# A minibinder against MoaD, one replacement at a time

The starting design is a 94-residue minibinder that lays its second and third helices against MoaD, a molybdenum cofactor biosynthesis protein from Betaproteobacteria.

Target: MLQIHYMAKLREELDVSNERIDWAGGTVDELLNVLRGRGEPWQSTLSPANVYKVAVNQEIVHDFQAQVAPDAEVAILPPVTGG

Starting design: PGPAEIEQRKKDLVQFGEVEAGIEKAKKILKALSLKSPIQDWKKLSSFIDSLFEDAVYLTYVLKDLEPEAEQMYLILIQYQFKAIAAIQELAAQ

Backbone model:
């Protein structure tokens, strides 16, 4: 199962600290789209209009086409708001 | 760069040093806490880590020449936060 951690204000906005989900594998973008498909508040909080940083297995992912294994550990970081 | 940009860079470099010092403080607190510690102490650490994390992410955008160092800082903070959240969840389950 995939382990997902929500960092900083994302925990408050989503009302969840972390979760485990069944994940067959795919890209970071595909994972984010799965989460957005839950509806609100996920769709707004994880809006694709924002720039996110994502860590997979304790490494920062710079390319959101990078593969996420079914048993990976993922951290989703909130976007930078303002300078 | 203009005078306003130079002044802003000086402020950002001060903030960078404050995040570095904050990471060392968080590390010491993390080593001192245990599952016998009050859950509130873990929650305070978690909130402190969140504030440092937000600062570190901001610094990756404004100090491009120090972006690798700022990225290292928030990767460390992610690891610390994993431990703090796990402890909070375990204590809440008791």
């Amino acid at each position: 199962m995939l382990q997902i951690h929500y960092m900083a204000k994302l925990r408050e906005e989503l009302d969840v600290s972390n979760e485990r989900i069944d994940w067959a594998g795919g890209t970071v973008d595909e994972l984010l789209n799965v989460l957005r498909g839950r509806g609100e508040p996920w769709q707004s909080t994880l809006s694709p209009a924002n720039v996110y940083k994502v860590a997979v297995n304790q490494e920062i992912v710079h390319d959101f086409q990078a593969q996420v294994a079914p048993d990976a550990e993922v951290a989703i970081l909130p976007p930078v708001t303002g300078g | 760069p203009g005078p306003a940009e130079i002044e802003q860079r000086k402020k950002d470099l001060v903030q960078f040093g404050e995040v570095e010092a904050g990471i060392e403080k968080a590390k010491k607190i993390l080593k001192a806490l245990s599952l016998k510690s009050p859950i509130q102490d873990w929650k305070k650490l978690s909130s402190f880590i969140d504030s440092l994390f937000e600062d570190a992410v901001y610094l990756t955008y404004v100090l491009k020449d120090l972006e690798p160092e700022a990225e290292q800082m928030y990767l460390i903070l992610i690891q610390y936060q994993f431990k703090a959240i796990a402890a909070i969840q375990e204590l809440a389950a008791q």

The binder's Phe53, Tyr74 and Ile78 gather around target Leu77, part of a hydrophobic strand surface that includes Met7 and Ala75. Along helix 2, binder Asp50 pairs with target Arg11, while Val57 and Tyr61 rest against target Lys53 and Val80. All structures and outcomes here are computed rather than measured, and real binding may differ.

## 1. Q79Y

Q: What does tyrosine do in place of Gln79 on helix 3?

A: Predicted affinity is lower. Glutamine lies against target Gln58, whereas the tyrosine design cannot be placed reliably. The ring may be too bulky beside this polar loop.

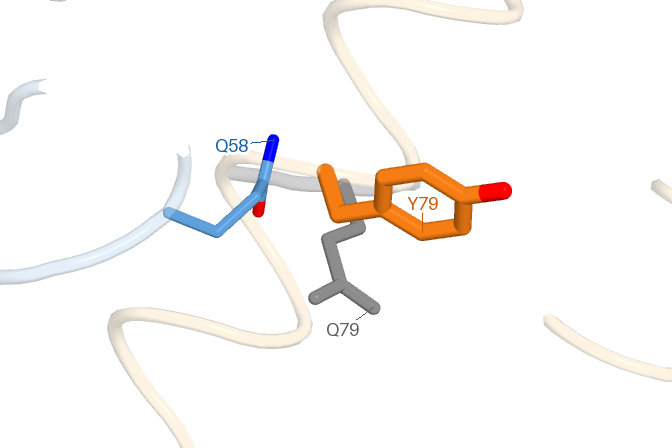
Q79Y beside target Gln58, with the old side chain gray, the new one orange and the target blue. In every panel, a dashed line is a polar contact in that particular model; only those that persist from model to model count as bonds in the text.

## 2. L91I

Q: Does L91I, near the end of helix 3, matter?

A: It is predicted to be neutral. Neither isomer keeps a contact with the target, which probably explains the indifference. Leu91 stays.

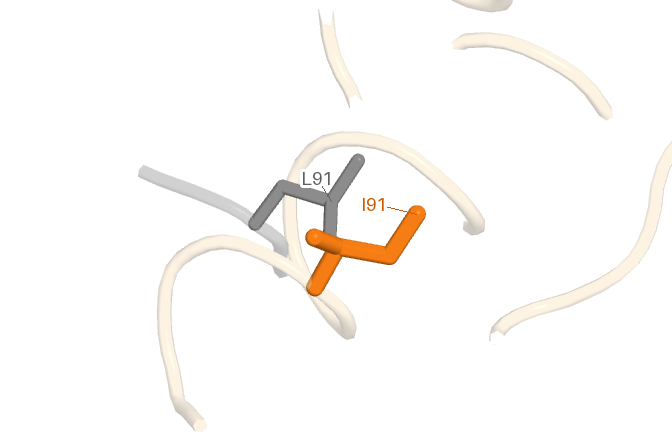
L91I, with no target residue near enough to draw.

## 3. Q89E

Q: How does Q89E, adding negative charge to helix 3, fare?

A: Computed binding is about unchanged. Glutamine only grazes target Ser17 and Asn18, and glutamate hydrogen-bonds to both. However, binder Ile85 loses contact with target Arg11, perhaps cancelling the gain. Gln89 is retained.

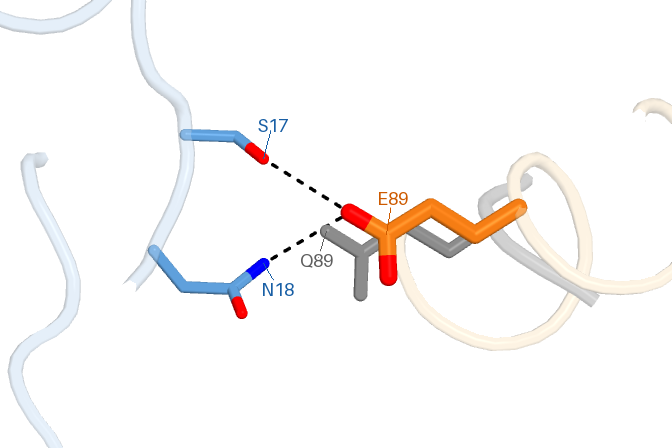
Q89E with target Ser17 and Asn18.

## 4. D50W

Q: What if Asp50 on helix 2 becomes tryptophan?

A: This is predicted to be severely damaging. Aspartate sits against target Ala8 and forms a salt bridge with target Arg11. Tryptophan is much larger and uncharged, and either difference could explain why the complex becomes uncertain.

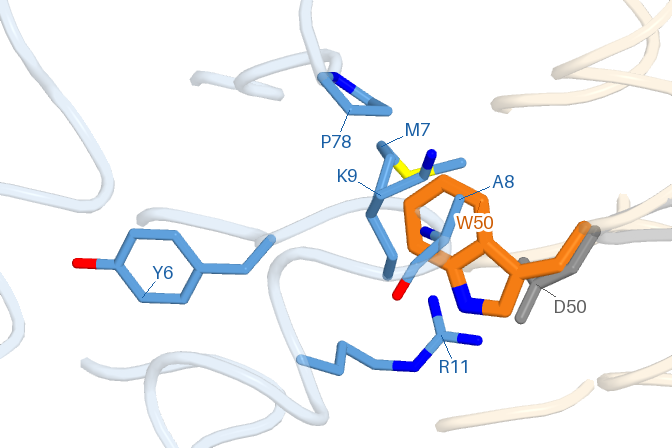
D50W laid onto the earlier design's pose, near target Ala8, Lys9 and Arg11.

## 5. E71R

Q: What follows from E71R, a charge reversal on helix 3?

A: Computed binding goes down sharply. Glutamate only brushes target Lys53 and His62, yet with arginine no dependable binding arrangement emerges. Repulsion from the lysine is plausible, since charges interact without close packing.

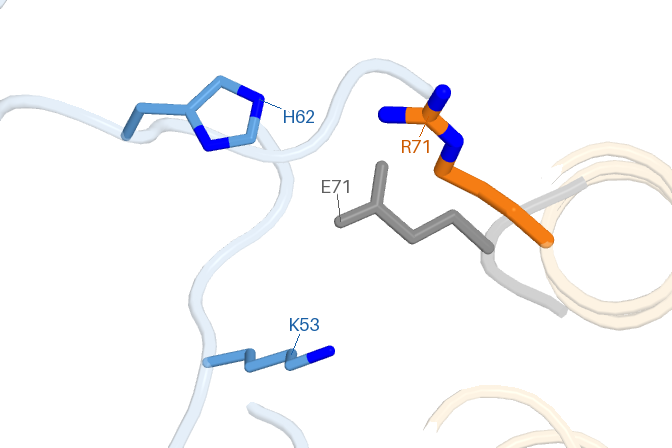
E71R with target Lys53 and His62.

## 6. F53I

Q: How does isoleucine compare with Phe53 on helix 2?

A: The replacement is predicted to be beneficial and enters the working design. The ring touched target Met7, Leu77 and Pro78, while isoleucine keeps only Leu77. Elsewhere, binder Val57 shifts from target Val80 to Leu77, binder Glu67 gains a salt bridge with target Lys53, and binder Glu71 meets target Ile60. The smaller side chain may let both helices settle more favorably.

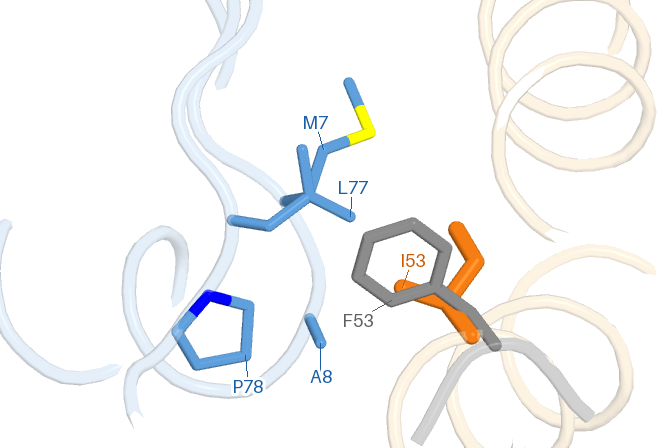
F53I among target Met7, Ala8, Leu77 and Pro78.

## 7. T60S

Q: What comes of T60S, which removes a methyl group from helix 2?

A: Predicted affinity is higher, and Ser60 is carried forward. Threonine pressed against target Lys53, which serine scarcely reaches, and binder Ile53 loses its contact with target Leu77. The lysine may benefit from extra room, but the contacts alone do not explain the gain.

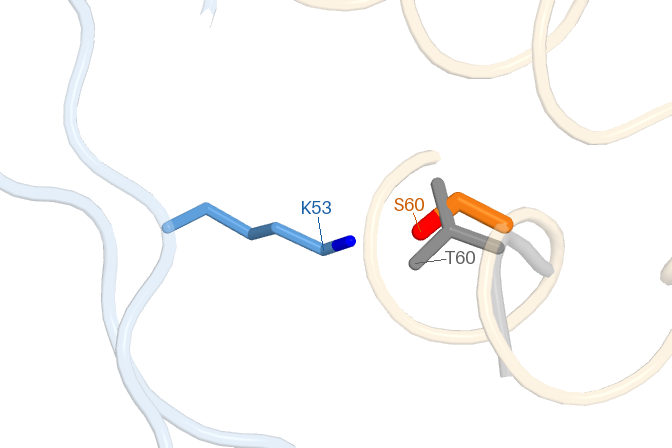
T60S beside target Lys53.

## 8. Q81R

Q: What happens when arginine replaces Gln81 on helix 3?

A: Predicted affinity is far lower. Glutamine leans on target Met7, but with arginine the binder's position is in doubt. A long, positive side chain probably fits poorly beside this hydrophobic residue and the nearby target Arg11.

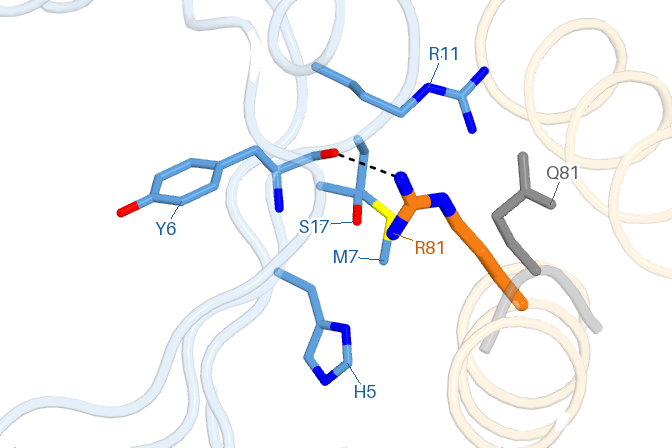
Q81R near target His5, Met7 and Arg11.

## 9. F82H

Q: What is the effect of F82H, putting a polar ring on helix 3?

A: It is predicted to be tolerated, without a gain, so Phe82 remains. Phenylalanine spans target His5, Met7 and Glu73. Histidine touches only His5 but also hydrogen-bonds to it, which may compensate for the lost packing.

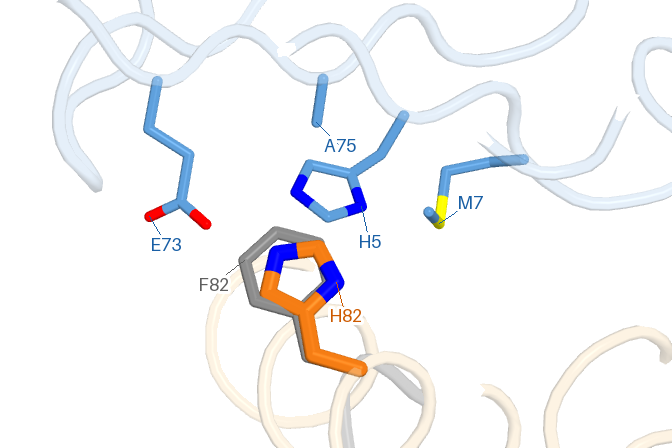
F82H with target His5, Met7, Glu73 and Ala75.

## 10. L75A

Q: What if Leu75 on helix 3 is shortened to alanine?

A: The replacement is predicted to be strongly deleterious. Leucine covers target Gln58 and Ile60, and alanine holds neither, probably leaving the hydrophobic isoleucine more exposed. Binder Ile53 regains target Leu77, while binder Tyr61 loses target Val51.

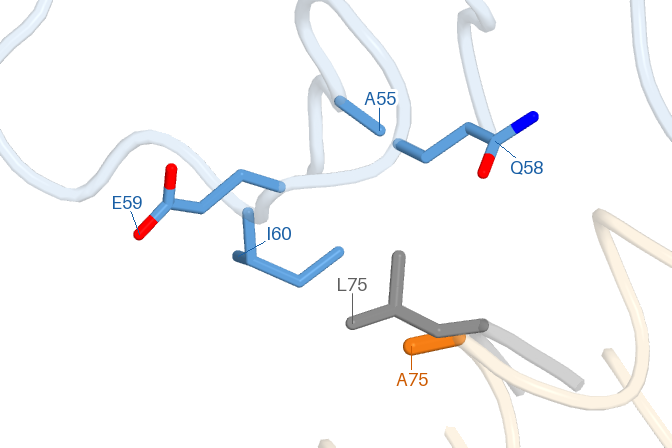
L75A facing target Ala55, Gln58, Glu59 and Ile60.

## 11. E54S

Q: How does serine do in place of Glu54 on helix 2?

A: Computed binding goes down. Glutamate rests on target Ala8, which the shorter serine merely skims. Losing negative charge near target Lys9 may also contribute.

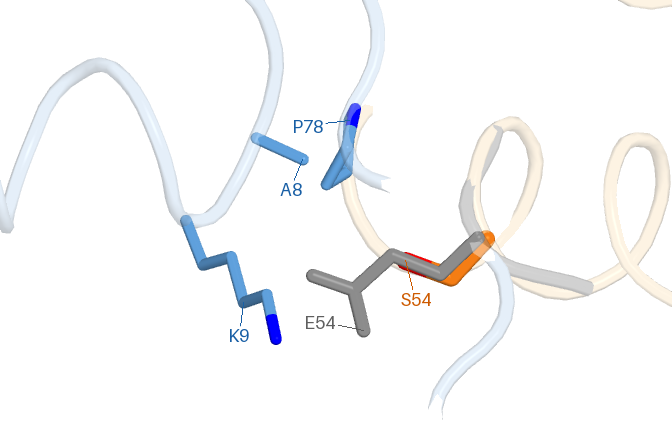
E54S with target Ala8, Lys9 and Pro78.

## 12. E54K

Q: And lysine at the same position?

A: E54K is predicted to be highly damaging, so Glu54 stays. Lysine finds no lasting partner, and binder Gln81 parts from target Met7. Removing the charge hurts and reversing it hurts more, suggesting that this site near target Lys9 prefers an acid.

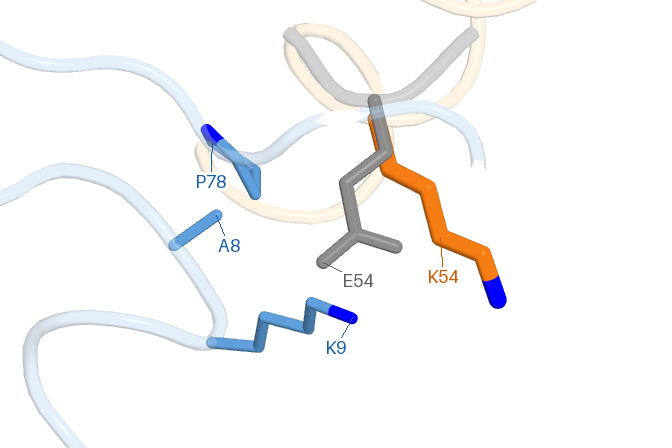
E54K with target Ala8, Lys9 and Pro78.

## 13. Y74I

Q: What results when Tyr74 on helix 3 becomes isoleucine?

A: Computed binding goes up greatly, and Ile74 joins the working design. Tyrosine touched target Lys53, Ile60 and Leu77. Isoleucine keeps just Leu77, while binder Leu75 gains contact with target Glu59. A compact hydrophobic side chain may suit the leucine without crowding the lysine, allowing helix 3 a better fit.

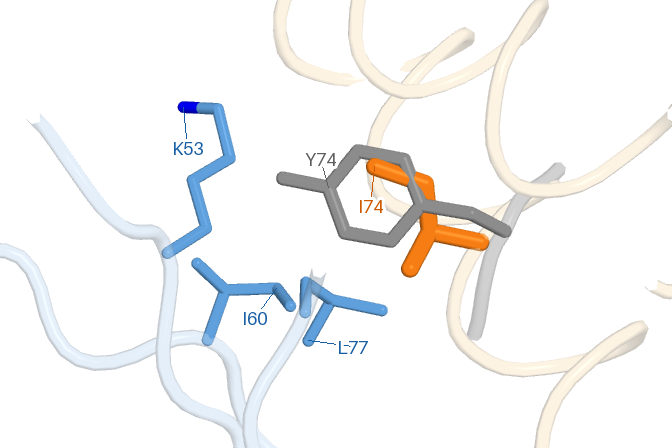
Y74I among target Lys53, Ile60 and Leu77.

## 14. F82Q

Q: Back at position 82, what does glutamine do?

A: F82Q is predicted to be neutral and is not adopted. Glutamine keeps target His5 but gives up Met7 and Glu73, and binder Gln79 loses target Gln58. All three residues tried here touch target His5, which may be the contact that counts.

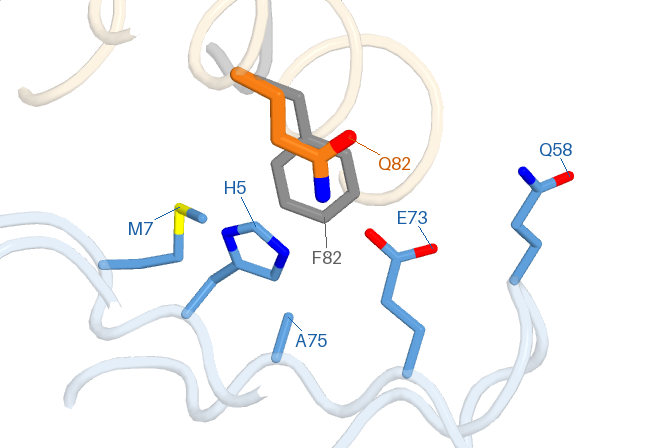
F82Q near target His5, Met7, Gln58 and Glu73.

## 15. I85L

Q: Does I85L, moving a side-chain branch on helix 3, change anything?

A: Predicted affinity is about the same, and Ile85 is kept. Leucine holds target Arg11 but not Ser17, and binder Ser60 gains contact with target Lys53. Binder Asp50 loses a hydrogen bond to the target's Ala8 backbone, while binder Gln79 and Gln81 leave target Gln58 and Met7, respectively. Why these losses cost so little is unclear.

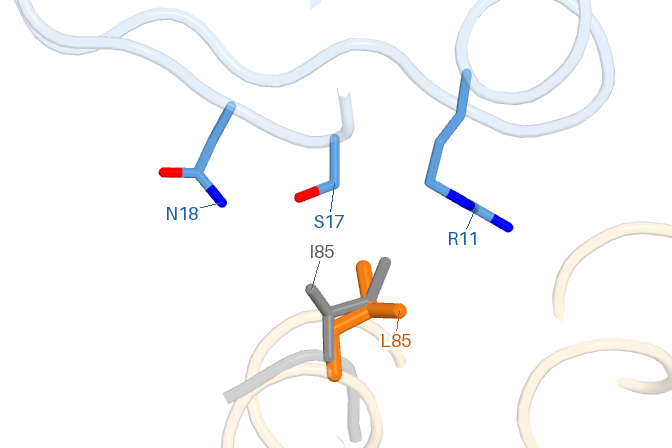
I85L with target Arg11, Ser17 and Asn18.

## 16. Y58V

Q: What about valine for Tyr58 on helix 2?

A: Computed binding holds roughly level, so Tyr58 remains. Tyrosine lightly touches target Val80 and Gly83, while valine sits more firmly on Val80. This contact near the target's tail seems to add little.

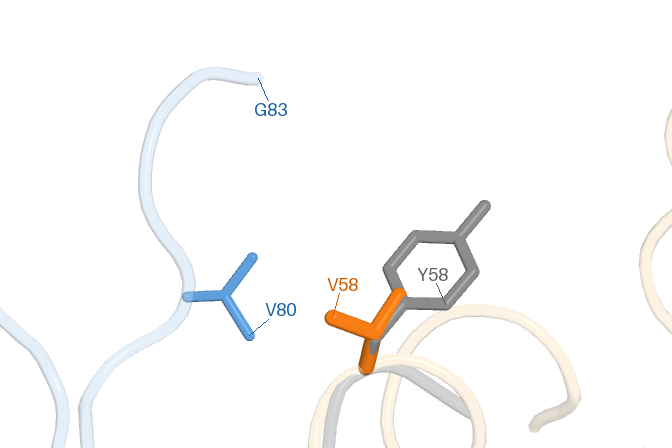
Y58V beside target Val80 and Gly83.

## The resulting design

The best design carries F53I+T60S+Y74I. Its predicted affinity is far higher than that of the start, and its interface is modelled with confidence.

Final design: PGPAEIEQRKKDLVQFGEVEAGIEKAKKILKALSLKSPIQDWKKLSSFIDSLIEDAVYLSYVLKDLEPEAEQMILILIQYQFKAIAAIQELAAQ

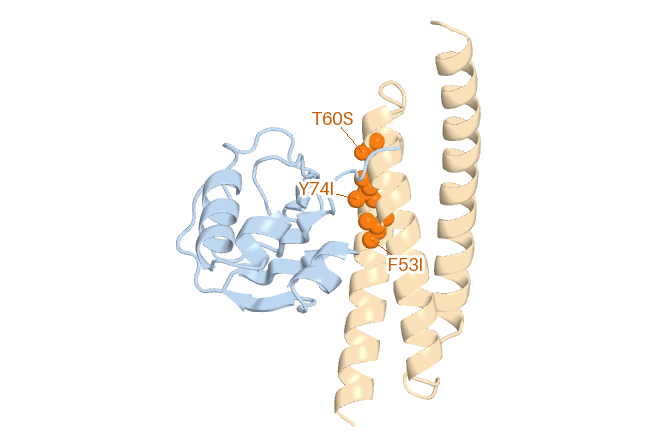
The final complex, with the target pale blue, the binder pale orange and side chains that differ from the start as orange spheres.

## What MoaD wants from a binder

The predictions favor medium-sized aliphatic side chains at the center: binder Val57, Ile74 and Ile78 on target Leu77, and binder Leu75 over target Ile60. Isoleucine is preferred to the original aromatics at binder positions 53 and 74, and serine to threonine at 60, even though each touches less of the target.

Around that center, they favor acids. Binder Asp50 pairs with target Arg11, binder Glu54 rests on target Ala8, and binder Glu67 and Glu71 pair with target Lys53, against which binder Tyr61 also lies. Binder positions 58, 82, 85, 89 and 91 tolerate the alternatives tried.

The predictions argue against positive charge at binder positions 54, 71 and 81, large aromatic rings at 50 and 79, and trimming Leu75 to alanine or Glu54 to serine.